# Antibody mutations at the surface of a Dyadobacter PIN-domain protein

The target was a predicted PIN-domain nuclease from Dyadobacter, a potential toxin-antitoxin system component.

Target sequence: MKLLFDENISYRIVKKLKSSFPDSIHVSHTPLQYASRDRYIWEYAKNKGYIIVTFDEDFKDLADLLSFPPKVILLKTGNCSTNAVARLLLNTLTEITTFNNSGVYGLMEIS

Starting antibody Fv, with heavy chain (HC) and light chain (LC) each numbered sequentially: VH: EVQLLESGGGLVQPGGSLRLSCAASGLTFSEYTMTWVRQAPGKGLEWVSGITKKTLKAYYADSVKGRFTISRDNSKNTLYLQMNSLRAEDTAVYYCAKNLLGSIFLEYWGQGTLVTVSS VL: DIQMTQSPSSLSASVGDRVTITCRSSQGIFDKVAWYQQKPEKAPQSLIYAASTLQSGVPSRFSGSGSGTDFTLTISNLQPEDFATYYCQQYFVLPTTFGGGTKVEIK

Every structure and binding outcome here was computed, and none was tested by experiment.

## CDR-H2 and CDR-L3

We began in CDR-H2 with HC L56M, following which predicted binding was essentially unaltered. The leucine had only grazed the target's D64, and the methionine did the same. So marginal a position probably had little to gain from another greasy side chain, and the starting design remained the running best.

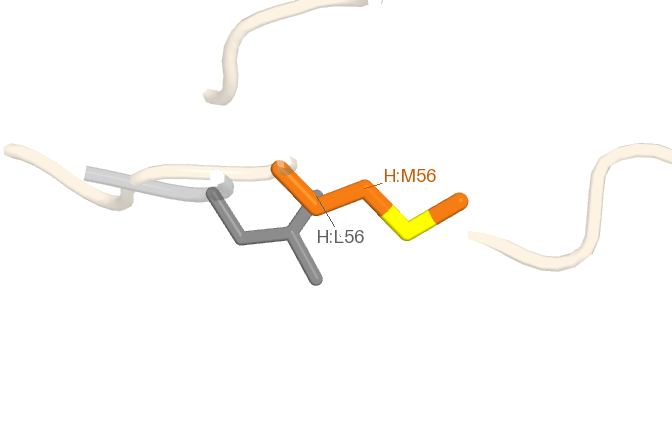
HC L56M, with the old side chain in gray and the new one in orange; target residues, blue in these close-ups, are too distant to be drawn here. Throughout, dashed lines are the polar contacts of just the one model drawn; the discussion ignores those that don't recur across predictions.

The next step, LC V93E in CDR-L3, was classed as affinity-enhancing in the model. Valine had rested against the target's R39, whereas glutamate formed a salt bridge with its R37. An acid beside these arginines makes good chemical sense, and the charge pairing probably helped. HC S103 also gained a backbone hydrogen bond to target L65, and LC L94 settled against that leucine. This became the running best.

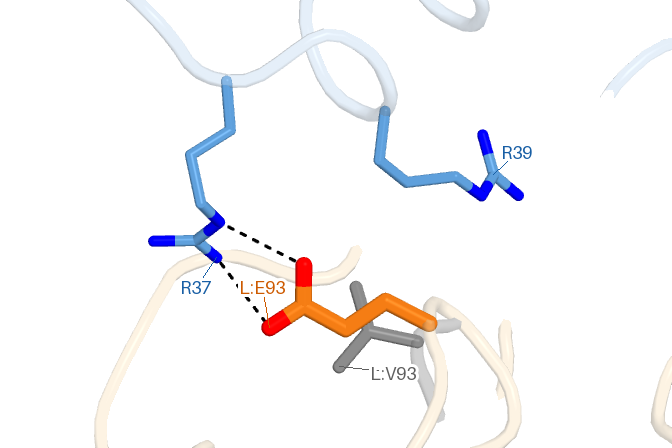
LC V93E with target R37 and R39.

Back in CDR-H2, HC K54F seemed to hurt predicted binding badly. The lysine had lain against target D64 and hydrogen-bonded to it through the backbone, but the phenylalanine hardly reached it. Neighboring contacts suffered too, including the salt bridge from HC K53 to D64. Perhaps the ring unsettled the loop's fit on this acidic patch. We kept the lysine.

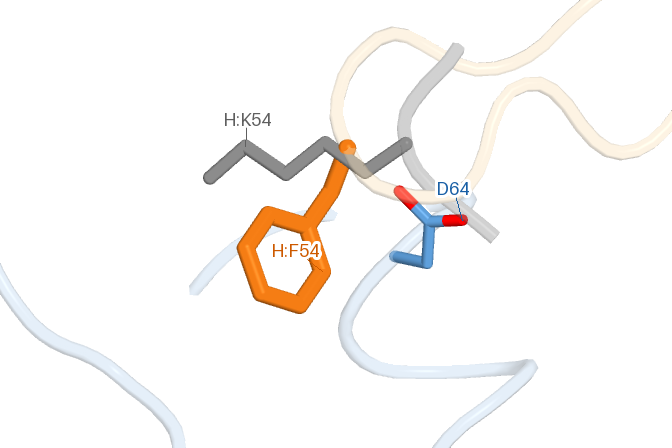
HC K54F with target D64.

Following HC K57Y, a little further along that loop, predicted binding was sharply reduced. The lysine had leaned on target D61, and with tyrosine the complex could not be placed reliably. A flexible, positive side chain plausibly suited that aspartate better than a rigid ring, although we had no trustworthy structure to check. The mutation was dropped.

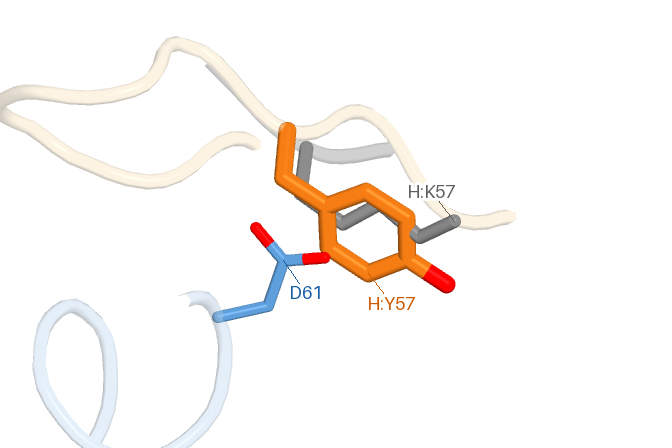
HC K57Y with target D61.

The model rated LC F92Q, in CDR-L3, as strongly affinity-reducing. The phenylalanine had packed against the target's helical residues R39, Y40 and E43, while its backbone hydrogen-bonded to R39. Glutamine left no dependable binding pose. Since it could in principle make the same backbone bond, the likelier loss was the broad aromatic surface. The phenylalanine stayed.

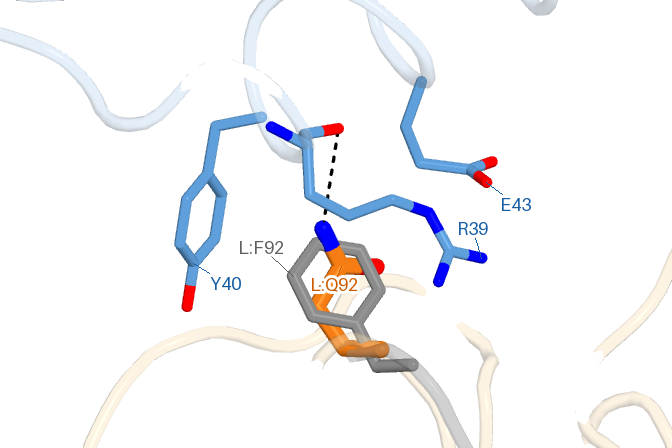
LC F92Q with target R39, Y40 and E43.

## Around the target's D64, L65 and L66

HC I104L, in CDR-H3, seemed not to matter for predicted binding. Isoleucine had touched target L65 and L66, and leucine held on to L66. Some contacts from HC K53 and HC K54 to target D64 also lapsed, at no evident cost. Either hydrophobic shape apparently served against these leucines, and the running best was unchanged.

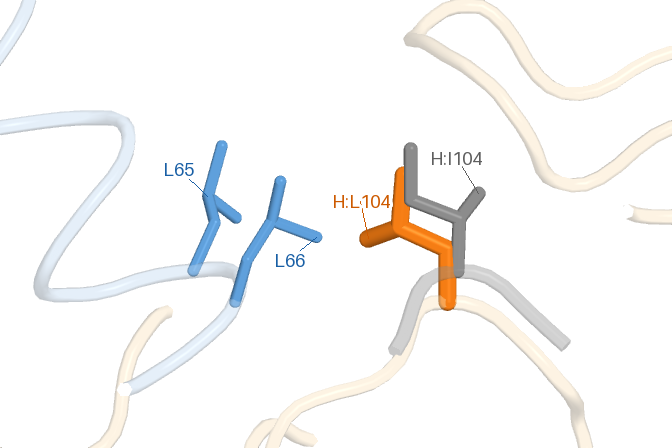
HC I104L with target L65 and L66.

After HC K53A, in CDR-H2, modelled binding was again about the same. Now, this lysine had made a salt bridge with target D64 and a hydrogen bond to its backbone, and alanine gave those up. An attractive salt bridge can evidently be dispensable, perhaps because the rest of the loop still held D64. With nothing gained, we retained the lysine.

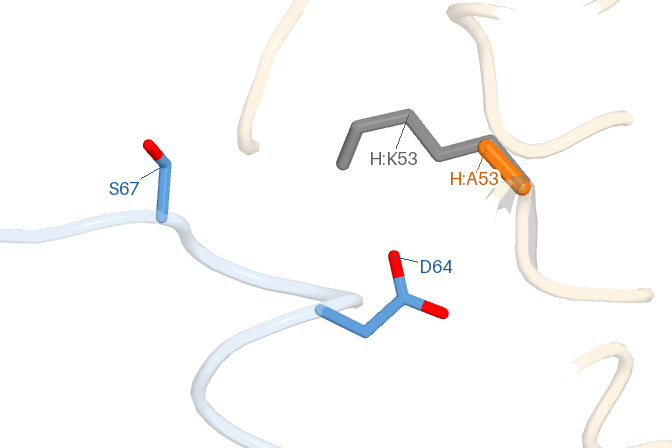
HC K53A with target D64 and S67.

## CDR-L3 and CDR-H3

LC E93G fell in the strongly affinity-reducing class of predictions. The salt bridge to target R37 disappeared, leaving glycine only brushing R39, and the backbone bond between HC S103 and target L65 went as well. This supported the idea that the acid mattered, though glycine may also have loosened the loop. We stayed with glutamate.

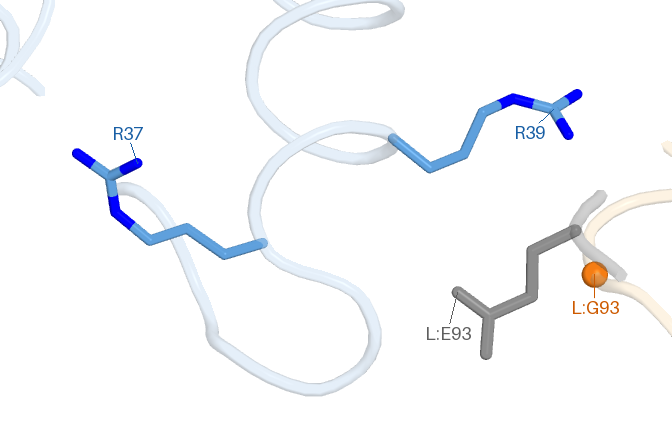
LC E93G with target R37 and R39.

In CDR-H3, HC G102D appeared very harmful to predicted binding. Glycine had sat at the fringe of target L65, L66 and S67, and aspartate skirted K46, L66 and S67 without forming a salt bridge. Several CDR-H2 contacts were rearranged. An unpaired charge beside a leucine, or the loss of glycine's backbone freedom, might explain the result. The glycine was kept.

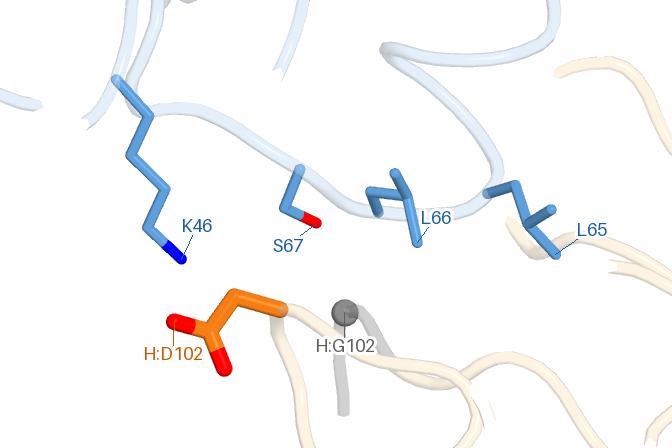
HC G102D with target K46, L65, L66 and S67.

Following HC S103M and LC E93W together, predicted binding dropped steeply. Methionine lost the serine's backbone bond to target L65 and made only glancing contact with L65 and L66. Tryptophan spread across target R37, R39 and L62, but gave up the salt bridge. The extra packing apparently could not replace the polar interactions, though we could not divide the blame between the mutations. Neither was carried forward.

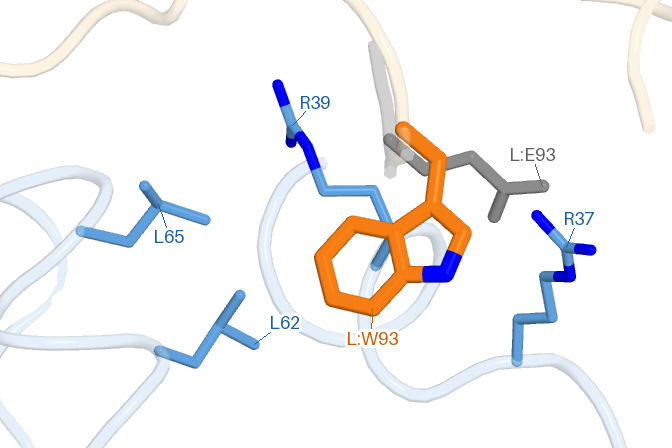
LC E93W with target R37, R39, L62 and L65.

## CDR-L1 and the heavy-chain loops

The pair HC I104L and LC K32Y came out as affinity-enhancing in the calculation. The leucine once more kept to target L66. In CDR-L1, the lysine had formed a salt bridge with target E43, but had also sat near the like charge of target K46. Tyrosine hydrogen-bonded to both and packed on E43.

Because HC I104L alone had been neutral, the tyrosine probably deserved the credit: its uncharged hydroxyl can donate and accept hydrogen bonds, which suits a site of mixed charge. Both mutations entered the running best.

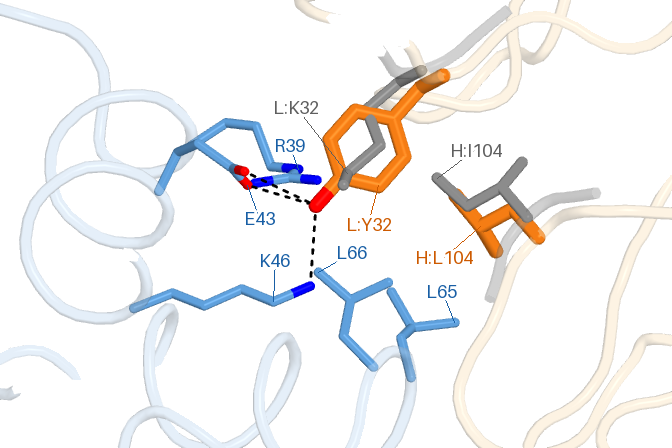
LC K32Y and HC I104L with target R39, E43, K46, L65 and L66.

LC Y32N then seemed to damage predicted binding severely. Asparagine kept a hydrogen bond to target E43, but lost the bond to K46 and the ring's packing. Nearby, LC Q27 and LC G28 lost bonds to target R37 and Y40, respectively. Being neutral and polar was apparently insufficient without the tyrosine's reach and surface, so tyrosine remained.

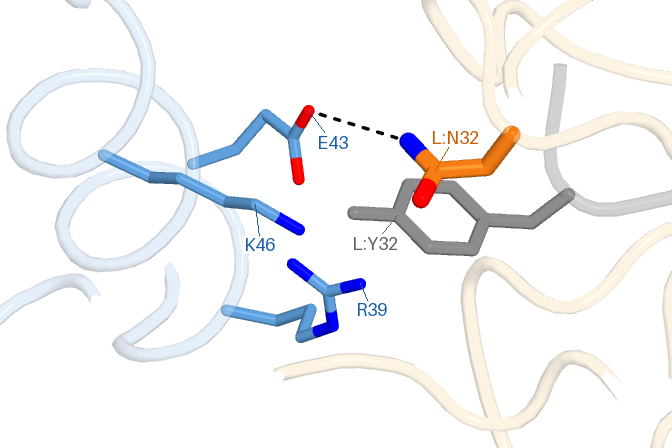
LC Y32N with target R39, E43 and K46.

With HC Y59I, in CDR-H2, modelled binding was reduced. The tyrosine had packed against target L65, whereas isoleucine made no lasting contact with the target. The shorter, branched side chain presumably could not span the gap, however hydrophobic it was. We left the tyrosine in place.

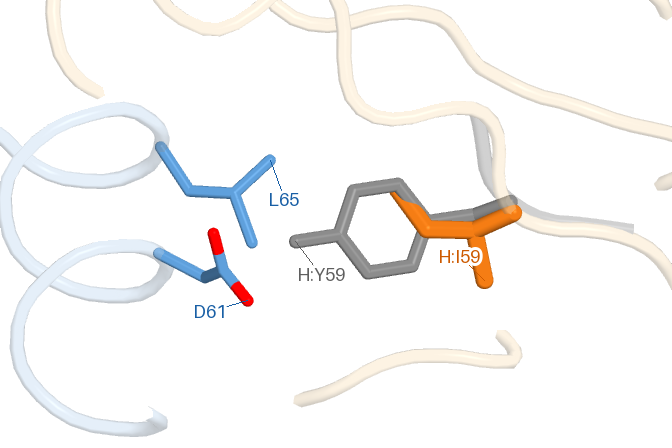
HC Y59I with target D61 and L65.

HC T52W combined with LC Y32N was predicted to be strongly affinity-reducing. The CDR-H2 threonine had hydrogen-bonded to target D64 and nestled against D64 and L65, while the tyrosine had linked target E43 and K46. The double mutant had no credible pose. LC Y32N alone had been costly but still yielded one, so the bulky tryptophan may have added a clash. We took neither mutation.

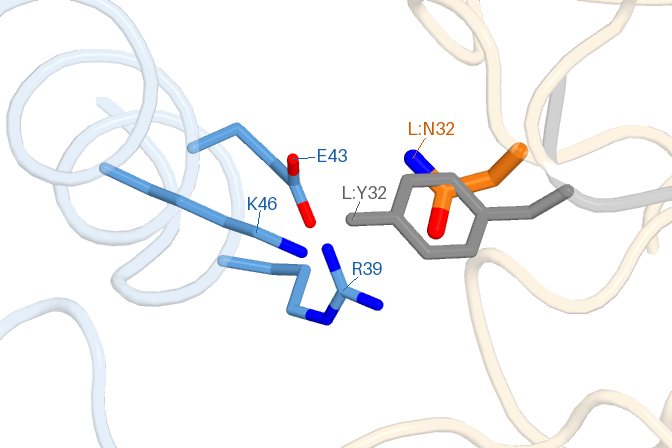
LC Y32N with target R39, E43 and K46.

HC K53L with LC Y32S also looked very damaging to predicted binding. These replaced the lysine paired with target D64 and the tyrosine bridging target E43 and K46, and no reliable complex emerged. Given that HC K53A had been tolerated and LC Y32N had not, the small serine was the likelier culprit, but neither mutation was tried alone. The running best stood.

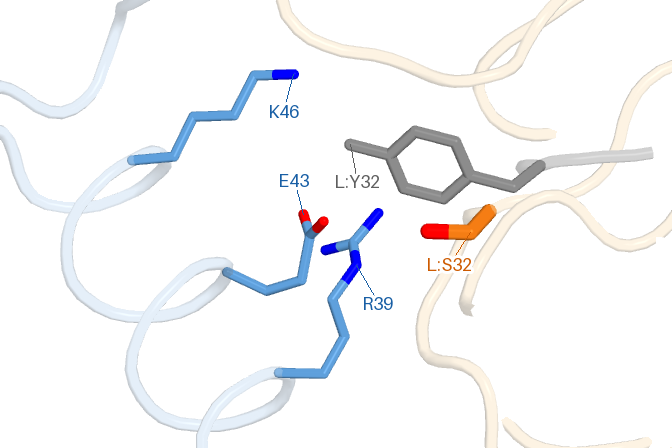
LC Y32S with target R39, E43 and K46.

Following HC L104R, computed binding was greatly reduced. Leucine had packed on target L66, and the arginine variant could not be positioned with confidence. Isoleucine and leucine had both worked here, so the likely problem was a long, charged side chain pushed against a hydrophobic patch. Leucine stayed.

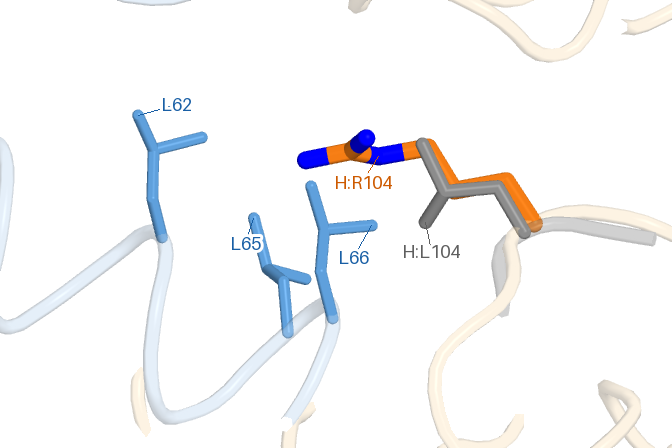
HC L104R, laid onto the earlier design's pose, with target L62, L65 and L66.

## The edge of CDR-L3, and CDR-H2

The model classed LC Y91I as affinity-enhancing. Neither the old nor the new CDR-L3 residue made steady contact with the target, so direct contacts did not explain the gain. Elsewhere, HC K53 and HC K54 gained backbone hydrogen bonds to target D64, while HC K57 lost a salt bridge to target D61 and HC L104 left target L66. An indirect shift in how the loops sat was one possibility. This became the running best.

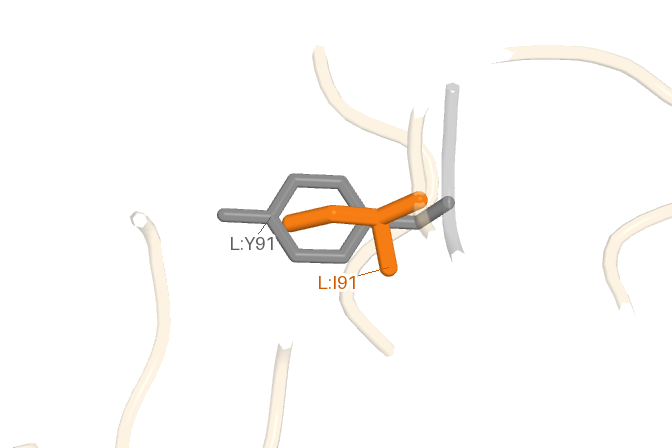
LC Y91I, with no target residue near enough to be drawn.

HC T55I, in CDR-H2, seemed to make little difference to predicted binding. Isoleucine lost the threonine's side-chain hydrogen bonds to target D61 and D64, but preserved the backbone bond to D64 and the packing on K60 and D64. Those may have mattered more than the hydroxyl, or a regained salt bridge from HC K57 to target D61 may have compensated. We kept threonine.

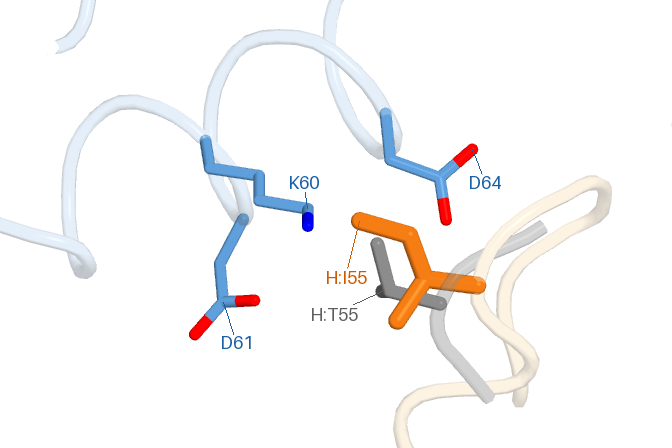
HC T55I with target K60, D61 and D64.

## The whole interface

The best design overall carried HC I104L, LC K32Y, LC Y91I and LC V93E. Its predicted binding was far better than that of the starting design, and its interface was modelled with confidence.

Final design: VH: EVQLLESGGGLVQPGGSLRLSCAASGLTFSEYTMTWVRQAPGKGLEWVSGITKKTLKAYYADSVKGRFTISRDNSKNTLYLQMNSLRAEDTAVYYCAKNLLGSLFLEYWGQGTLVTVSS VL: DIQMTQSPSSLSASVGDRVTITCRSSQGIFDYVAWYQQKPEKAPQSLIYAASTLQSGVPSRFSGSGSGTDFTLTISNLQPEDFATYYCQQIFELPTTFGGGTKVEIK

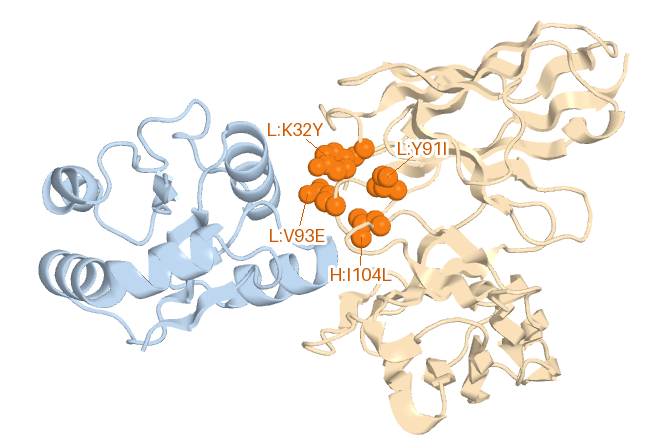
The final complex, with the target in pale blue, the antibody in pale orange and the side chains that differ from the start as orange spheres.

So what did this target want? On the light-chain side, the predictions favored an acid at LC 93 to pair with target R37, and an aromatic ring at LC 92 against target R39, Y40 and E43. At LC 32 they favored tyrosine, long enough to reach the oppositely charged target residues E43 and K46. Isoleucine was preferred to tyrosine at LC 91, for reasons that remained unclear.

On the heavy-chain side, they favored a CDR-H2 loop that held target D64 through its backbone and HC T52, with lysines at HC 54 and HC 57 beside the acidic patch. The side chains at HC 53, HC 55 and HC 56 each tolerated a substitution. Target L65 and L66 were best met by leucine or isoleucine at HC 104, with tyrosine at HC 59 and glycine at HC 102.

The things to avoid, by these predictions, were aromatic rings in place of the HC 54 and HC 57 lysines, charges in CDR-H3 beside the target's leucines, smaller side chains in place of the aromatics at LC 32, LC 92 and HC 59, and the loss of the acid facing target R37.